Engineer: The target is a HEPN domain-containing protein from Methanobrevibacter: MKIDKYPQYRLYKFTKLLNINKEKFQKPYTGKRAVNGTIVNRAYYSAYSYALLWLEEHEFKPKKKWEFKVEGEEYKTEHQQVRDALDELNYHKTSRKLFQLHELRKRADYKMFNPLTDEDVADSIKYMNEIFDELKLKKL

The starting minibinder is: SEEVEEELEALQDEFEDAFLALHEDPSAEAAAALRETMERFGEVSAERSESRRRRAFGRFIGEVLAALGDDASPEAVFEAAGAVAVRLVLLQQ

The predicted pose of the binder on its target:
């Protein structure tokens, strides 16, 4: 099995390590909100990058911003393109979980005065785990 | 600048691997490896990066290592590495 070589799986393991030990990291060096925000951030990027890896096996490659040159073509971020690709392949529940996880990551990163609870962290880990379970790489 | 960024990316990978290794095997050897990686990561970040935020991150690593002292247990090294990991993610936001 080659999954241990993928950066996406290393990030998944790293996210799990942070979550399992999150209380140990809160003191004396940092606070609960920073630790929780970090876990949510890593959970999203782990799941997103894994979904992208899975989509590459299905011949999907997101367009870069400069590749939206055709007049009338609506710009989509790479994050949105990934979810749309999952929907096109009928992975609608997976797409929704990735959307919910992305919303949590945006709160973690850009709404730093808003609370980010232990339940938000648990939801993030749950979505990450489910996305990894639902998207099986071929030939693993 | 790109050469320094590549070195920092390699050091980040080494840090993450050593951190995972200590979590999976809380030995003195794994703790020493993680400490050595943090020292190199901190030094390159503080001394060679053109980014003020990256240099501050490197100095934070140095302060954490200094606070640990020479006799730090594997658990203390692990806790310090967790703080470095959190600060690293904040740096990248």
């Amino acid at each position: 099995m080659k999954i241990d070589k993928y950066p996406q799986y290393r990030l998944y393991k790293f996210t799990k390590l942070l979550n399992i030990n999150k209380e140990k990291f809160q003191k004396p060096y940092t606070g609960k909100r920073a630790v929780n925000g970090t876990i949510v951030n890593r959970a999203y990027y782990s799941a997103y990058s894994y979904a992208l890896l899975w989509l590459e096996e299905h011949e999907f490659k997101p367009k870069k911003k400069w590749e939206f040159k055709v007049e009338g073509e609506e710009y989509k971020t790479e994050h949105q393109q990934v979810r749309d690709a999952l929907d096109e392949l009928n992975y609608h529940k997976t797409s929704r979980k990735l959307f919910q996880l992305h919303e949590l990551r945006k709160r973690a990163d850009y709404k730093m005065f808003n609370p980010l609870t232990d339940e938000d962290v648990a939801d993030s880990i749950k979505y990450m785990n489910e996305i990894f379970d639902e998207l099986k790489l071929k030939k693993l | 600048s790109e050469e320094v960024e590549e070195e920092l990316e390699a050091l980040q990978d080494e840090f993450e691997d050593a951190f995972l290794a200590l979590h999976e095997d809380p030995s003195a050897e794994a703790a020493a490896a993680l400490r050595e990686t943090m020292e190199r990561f901190g030094e390159v970040s503080a001394e060679r990066s053109e980014s003020r935020r990256r240099r501050a991150f490197g100095r934070f690593i140095g302060e954490v290592l200094a606070a640990l002292g020479d006799d730090a247990s594997p658990e203390a090294v692990f806790e310090a590495a967790g703080a470095v990991a959190v600060r690293l993610v904040l740096l990248q936001q």

Analyst: All structures and binding effects here are computed, not measured, and could be mistaken.

Engineer: Binder L20, in helix 1, rests against target K13 and L17. Would swapping the starting design for the L20F candidate improve our hit?

Analyst: Yes, a predicted improvement, and it becomes the parent for further mutations. F20 keeps those partners and adds target R10 and F14. The larger ring probably covers this target helix better, although binder E75 loses its salt bridge to target K24.

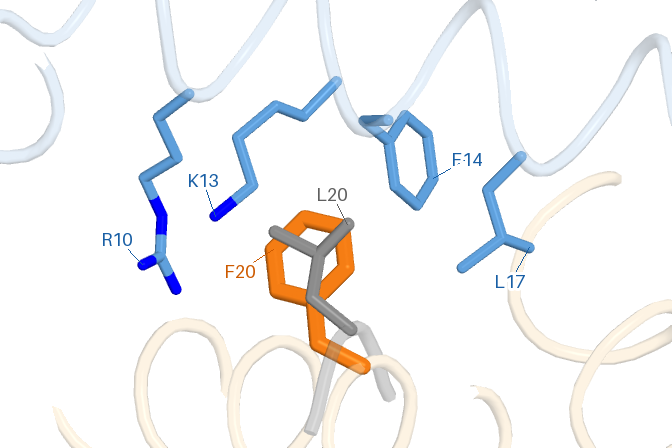
L20F, with the old side chain gray, the new one orange, and target R10, K13, F14 and L17 blue. In every panel, a dashed line is a polar contact in that particular model; the text counts only contacts that most of the models share.

Engineer: Binder E16 forms a salt bridge with target R10, and binder F60 grazes target Y29. Would ordering E16Q with F60I give me a better binder?

Analyst: No, a far worse one is predicted. Q16 hardly reaches R10, I60 has no stable contact, and binder D13 loses its backbone hydrogen bond with R10. Removing the charge may matter, but the mutations aren't separated.

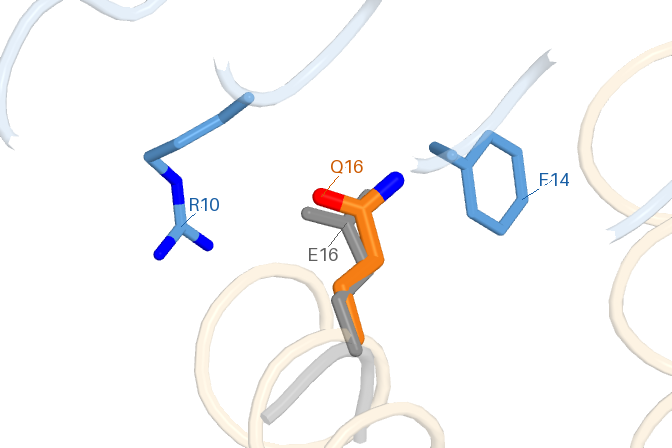
E16Q beside target R10 and F14.

Engineer: Binder V86, in helix 4, nestles against target A34, V35 and T38. How does V86S affect the thermodynamic favourability of binding?

Analyst: It drops sharply in the prediction, and no reliable binding arrangement emerges. Serine is probably too small and polar for this largely nonpolar patch.

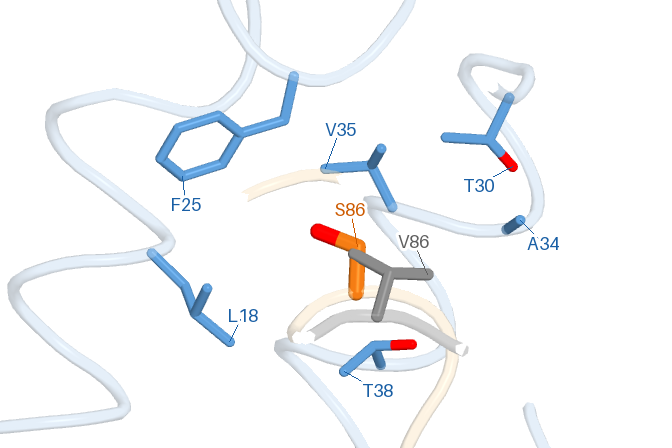
V86S among target residues including A34, V35 and T38.

Engineer: Binder A83, also in helix 4, touches target Y29. Would A83M make the binder better?

Analyst: Probably not; it looks worse. M83 reaches target F25 and loop residues K27, P28 and Y29, but binder A80 loses Y29 and binder V86 loses target A34. The longer side chain may lift its neighbours away.

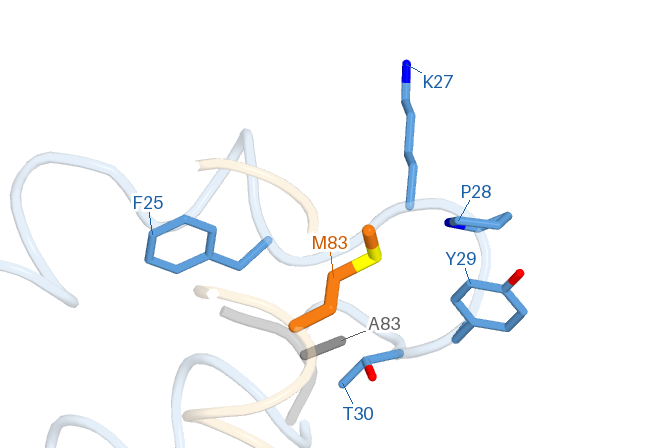
A83M beside target F25, K27, P28 and Y29.

Engineer: Binder V86 meets target A34, V35 and T38, while binder V89, a turn along, meets T38 and R42. Would replacing the parent with the V86H, V89Y candidate improve our hit?

Analyst: No, a large predicted setback, with no dependable placement on the target. Rings may be too bulky where the valines fit, though either mutation could be responsible.

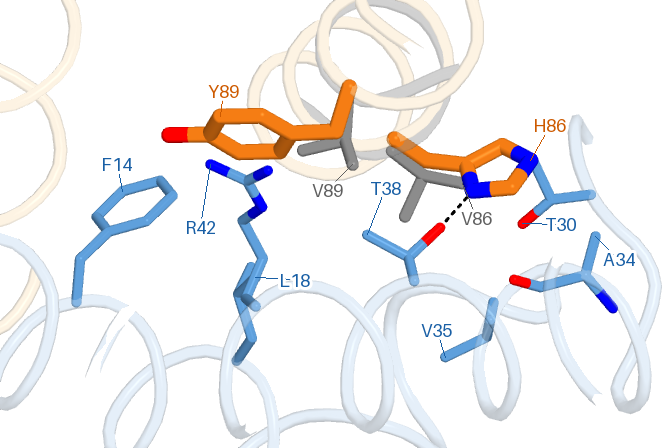
V86H and V89Y near target A34, V35, T38 and R42.

Engineer: Would ordering V86R alone, at that same target patch of A34, V35 and T38, give me a better binder?

Analyst: No, it is expected to be much worse. Its position is too uncertain to assign contacts, but burying a long, charged side chain there is probably costly.

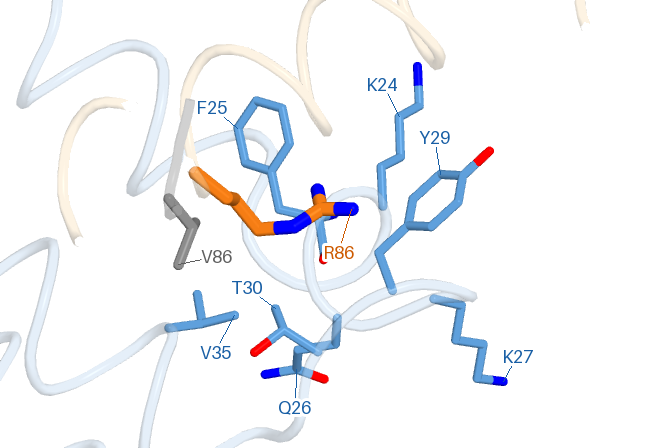
V86R with target F25, Y29, T30 and V35 among the residues shown.

Engineer: Binder F20 lies against target R10, K13, F14 and L17, and binder L68, in helix 3, brushes target Y29. What do F20Y and L68F do to the favourability of binding?

Analyst: It is predicted to fall steeply, leaving no convincing complex. The tyrosine hydroxyl may be hard to bury, or F68 may crowd its surroundings.

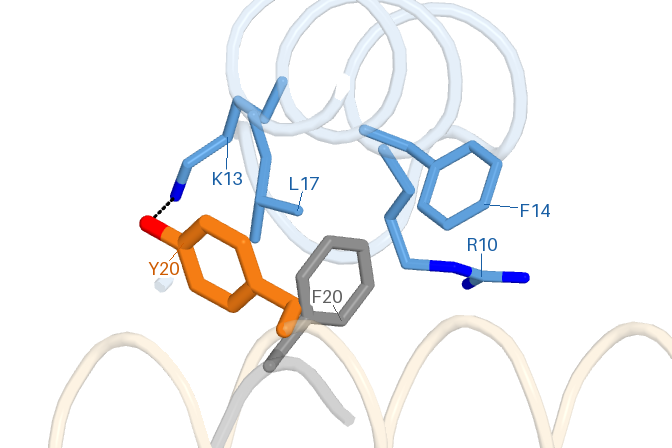
F20Y beside target R10, K13, F14 and L17.

Engineer: With binder F20 on that same helix and binder V89 on target T38 and R42, would F20Q plus V89S make the binder better?

Analyst: Probably not; it looks far worse, and the binder has no trustworthy placement. Both mutations trade hydrophobic surface for polar groups, which plausibly undermines the packing.

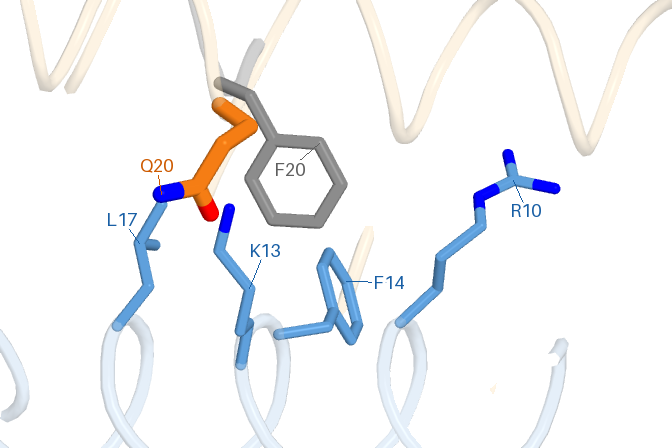
F20Q beside target R10, K13, F14 and L17.

Engineer: Binder F19, in helix 1, contacts target F14, L17 and F25, and binder A80, in helix 4, contacts Y29. Would switching to the F19M, A80V candidate improve our hit?

Analyst: Yes, a predicted improvement, so this is the new parent. M19 keeps F14 and F25, while V80 only skims Y29. Binder D13 gains a salt bridge to target R10, binder E16 regains target F14, and binder V86 reaches target T30. Flexible methionine may let helix 1 settle better, but neither mutation can take sole credit.

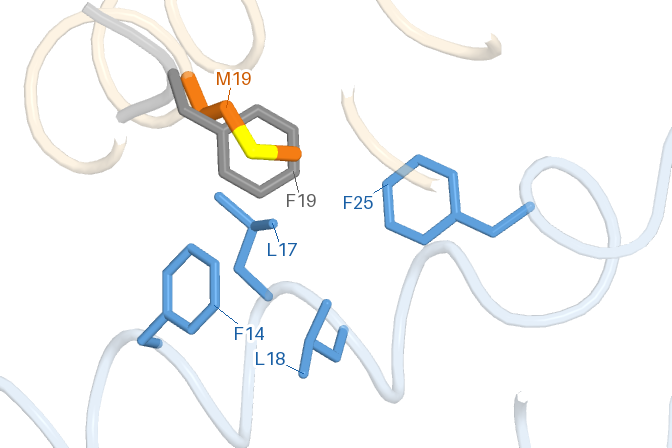
F19M among target F14, L17, L18 and F25.

Engineer: Binder V89 now touches target T38, N41 and R42. Would ordering V89L give me a better binder than I have?

Analyst: No, a worse one, by prediction. L89 keeps T38 and R42 but loses N41. Binder V86 also loses T38, and binder Q93 loses its hydrogen bond to target D109. Leucine's extra length may push this end of helix 4 outward.

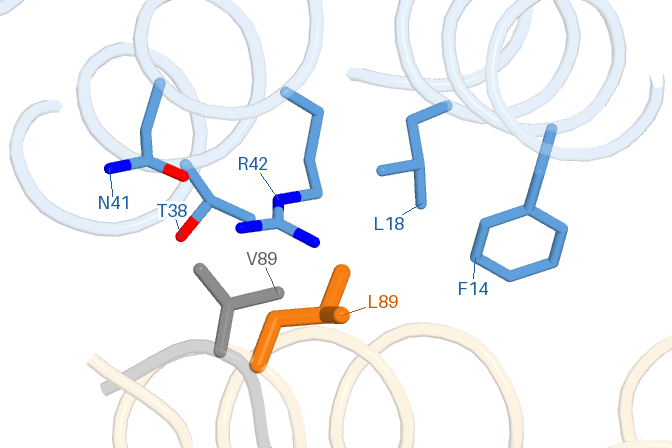
V89L near target T38, N41 and R42.

Engineer: In helix 4, binder F78 leans on target N21 and F25, and binder G82 just reaches F25. How is the favourability of binding affected by F78M with G82Y?

Analyst: The computed favourability goes far down, with no credible docking. Glycine may permit a close approach that tyrosine blocks, though losing the F78 ring could also hurt.

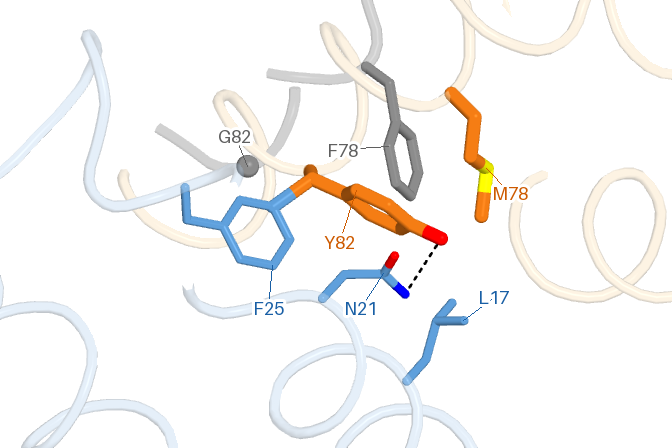
G82Y and F78M beside target L17, N21 and F25.

Engineer: Binder E16 pairs with target R10 and touches F14, while binder F78 sits against target N21 and F25. Would E16I with F78A make the binder better?

Analyst: Probably not; it looks much worse. No reliable complex is available to inspect, but giving up both a salt bridge and aromatic packing is a plausible cause.

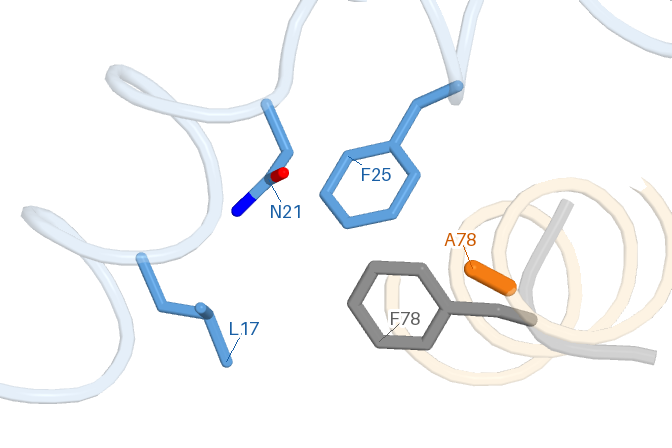
F78A beside target L17, N21 and F25.

Engineer: Take binder E16 again, on target R10 and F14, and binder A83, on target Y29. Would trading the parent for the E16N, A83Y candidate improve our hit?

Analyst: No, a major predicted setback. Y83 touches target F25, K27, P28 and Y29 and hydrogen-bonds to the K27 backbone. However, N16 keeps only F14, binder D13 loses its bonds to R10, and binder F20 loses F14. The added loop contacts apparently cannot offset the losses along helix 1.

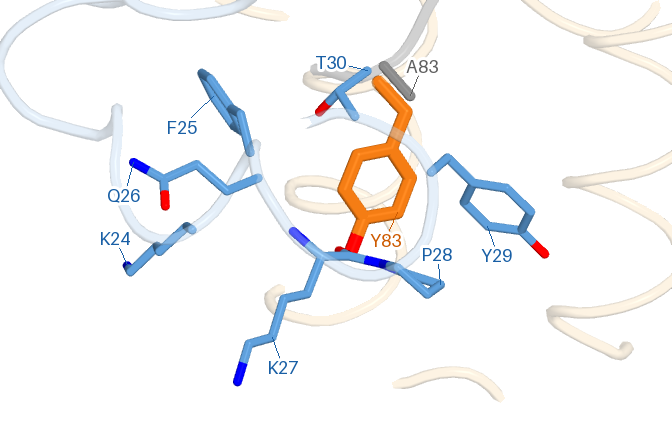
A83Y beside target F25, K27, P28 and Y29.

Engineer: In helix 4, binder E79 rests on target K24, and binder V80 grazes target Y29. Would ordering E79K with V80A get me a better binder?

Analyst: Yes, a better one is predicted, and it becomes the parent. K79 still touches K24, and the restored A80 sits against Y29 again, while binder V86 loses target T30. Alanine may fit the loop better, but the contacts don't explain why lysine would suit a neighbouring lysine, and neither mutation is isolated.

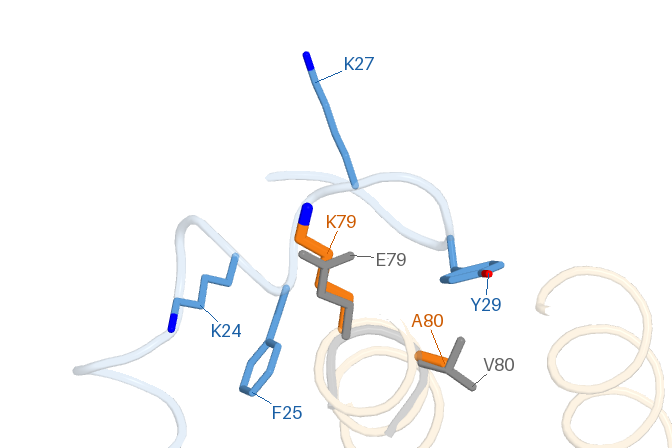
E79K and V80A near target K24, F25, K27 and Y29.

Engineer: Binder M19 contacts target F14 and F25, and binder F78 contacts target N21 and F25. What happens to the favourability of binding with M19Y and F78A?

Analyst: It falls greatly in the prediction, and the binder sits differently. Y19 meets target L17 and I20 and hydrogen-bonds to N21, while A78 makes no lasting contact. Both positions give up F25, which may help anchor the parent's arrangement.

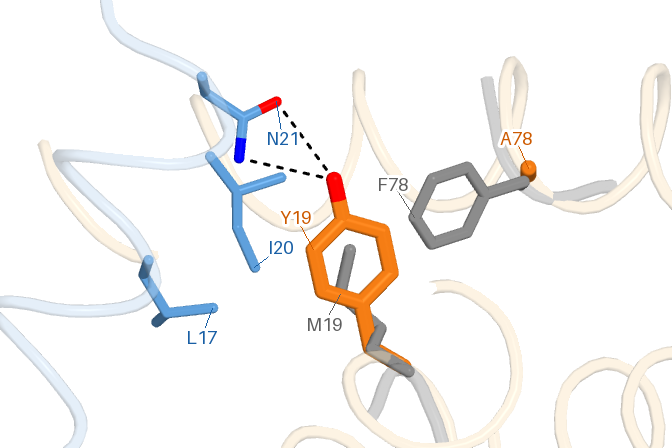
M19Y and F78A near target L17, I20 and N21, with the old binder laid onto the new pose.

Engineer: Binder E16 has its salt bridge to target R10 and its contact with F14. Would E16D make the binder better?

Analyst: Probably not; it looks worse. D16 keeps F14 but loses the salt bridge. The charge is unchanged, so the shorter reach is the likely problem.

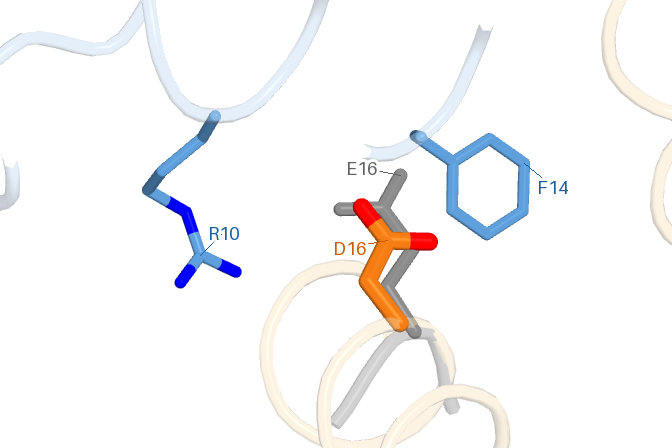
E16D beside target R10 and F14.

Engineer: Binder F78 meets target N21 and F25, and binder V86 meets target A34, V35 and T38. Would moving to the F78W, V86I candidate improve our hit?

Analyst: No, a predicted setback. Both keep their partners, W78 adds target L17 and a hydrogen bond to N21, and I86 adds target T30. Yet binder H23 loses its own hydrogen bond to N21, and binder K79 and V89 lose target K24 and N41, respectively. The extra bulk may displace these neighbours.

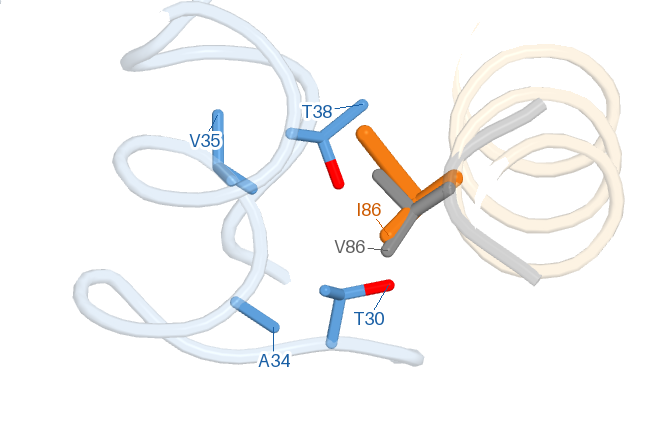
V86I among target T30, A34, V35 and T38.

Engineer: Binder F20 covers target K13, F14 and L17, and binder V89 touches target T38, N41 and R42. Would ordering F20W with V89L give me a better binder?

Analyst: No, a far worse one is expected. W20 loses F14 and L89 loses N41, although binder M19 gains L17. V89L alone is unfavourable in an earlier parent, and the larger drop here suggests that tryptophan fits poorly too.

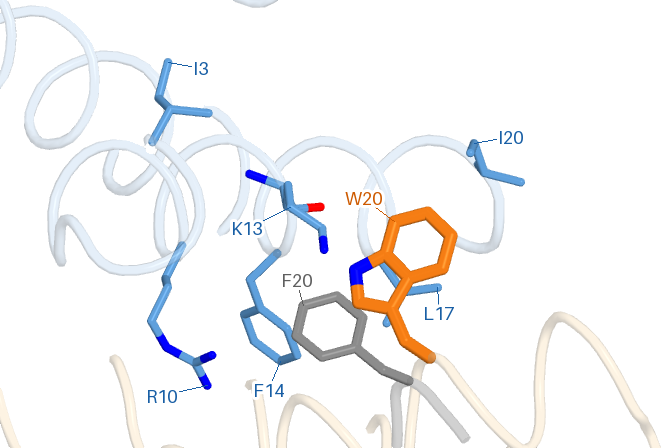
F20W near target R10, K13, F14 and L17.

Engineer: How does V86T, at the binder valine facing target A34, V35 and T38, affect the favourability of binding?

Analyst: It is predicted to go down steeply. T86 leaves that patch for target F25, and binder K79 loses target K24. Threonine has nearly valine's shape, so putting a hydroxyl in place of a methyl is the likely cost.

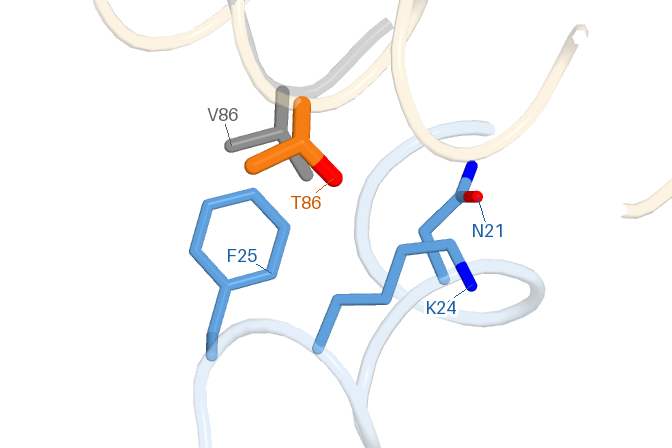
V86T near target N21, K24 and F25, with the old binder laid onto the new pose.

Engineer: Which design comes out best overall?

Analyst: The one carrying F19M, L20F and E79K, with position 80 back to alanine. It is predicted to bind far better than the start, with a confidently modelled interface: SEEVEEELEALQDEFEDAMFALHEDPSAEAAAALRETMERFGEVSAERSESRRRRAFGRFIGEVLAALGDDASPEAVFKAAGAVAVRLVLLQQ

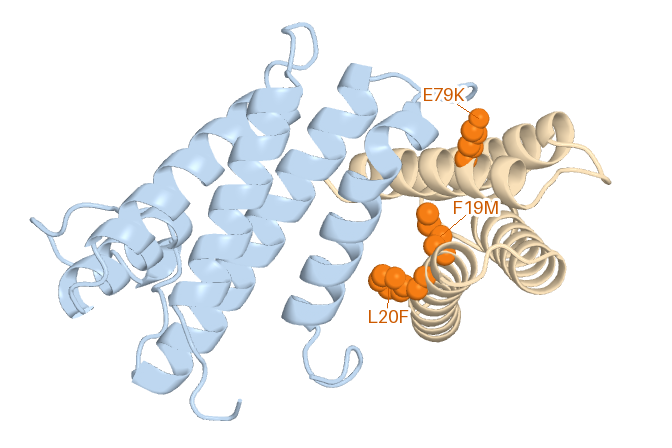
The final complex, with the target pale blue, the binder pale orange and side chains that differ from the start as orange spheres.

Engineer: What does this target want from a binder?

Analyst: The predictions favour closely fitted hydrophobic side chains on helices 1 and 4, edged by polar contacts. On binder helix 1, that means phenylalanine at 20 against target K13, F14 and L17, with methionine at 19 fitting against target F14 and F25. Acidic binder residues 13, 16 and 17 surround target R10, and 16 does better with glutamate's reach than aspartate's. Binder H23 hydrogen-bonds to target N21.

On binder helix 4, they favour valine at 86 against target A34, V35 and T38, and valine at 89 against T38, N41 and R42. Alanines at 80 and 83 suit target Y29. Keeping binder F78 and G82 near target F25 also looks preferable, though that evidence, like the case for K79 and A80, comes from paired mutations.

The predictions disfavour polar or charged residues at binder 86, loss of the salt bridge at 16, and extra bulk at 83 or 89. A larger side chain can add contacts of its own and still fare worse, often while its neighbours lose theirs.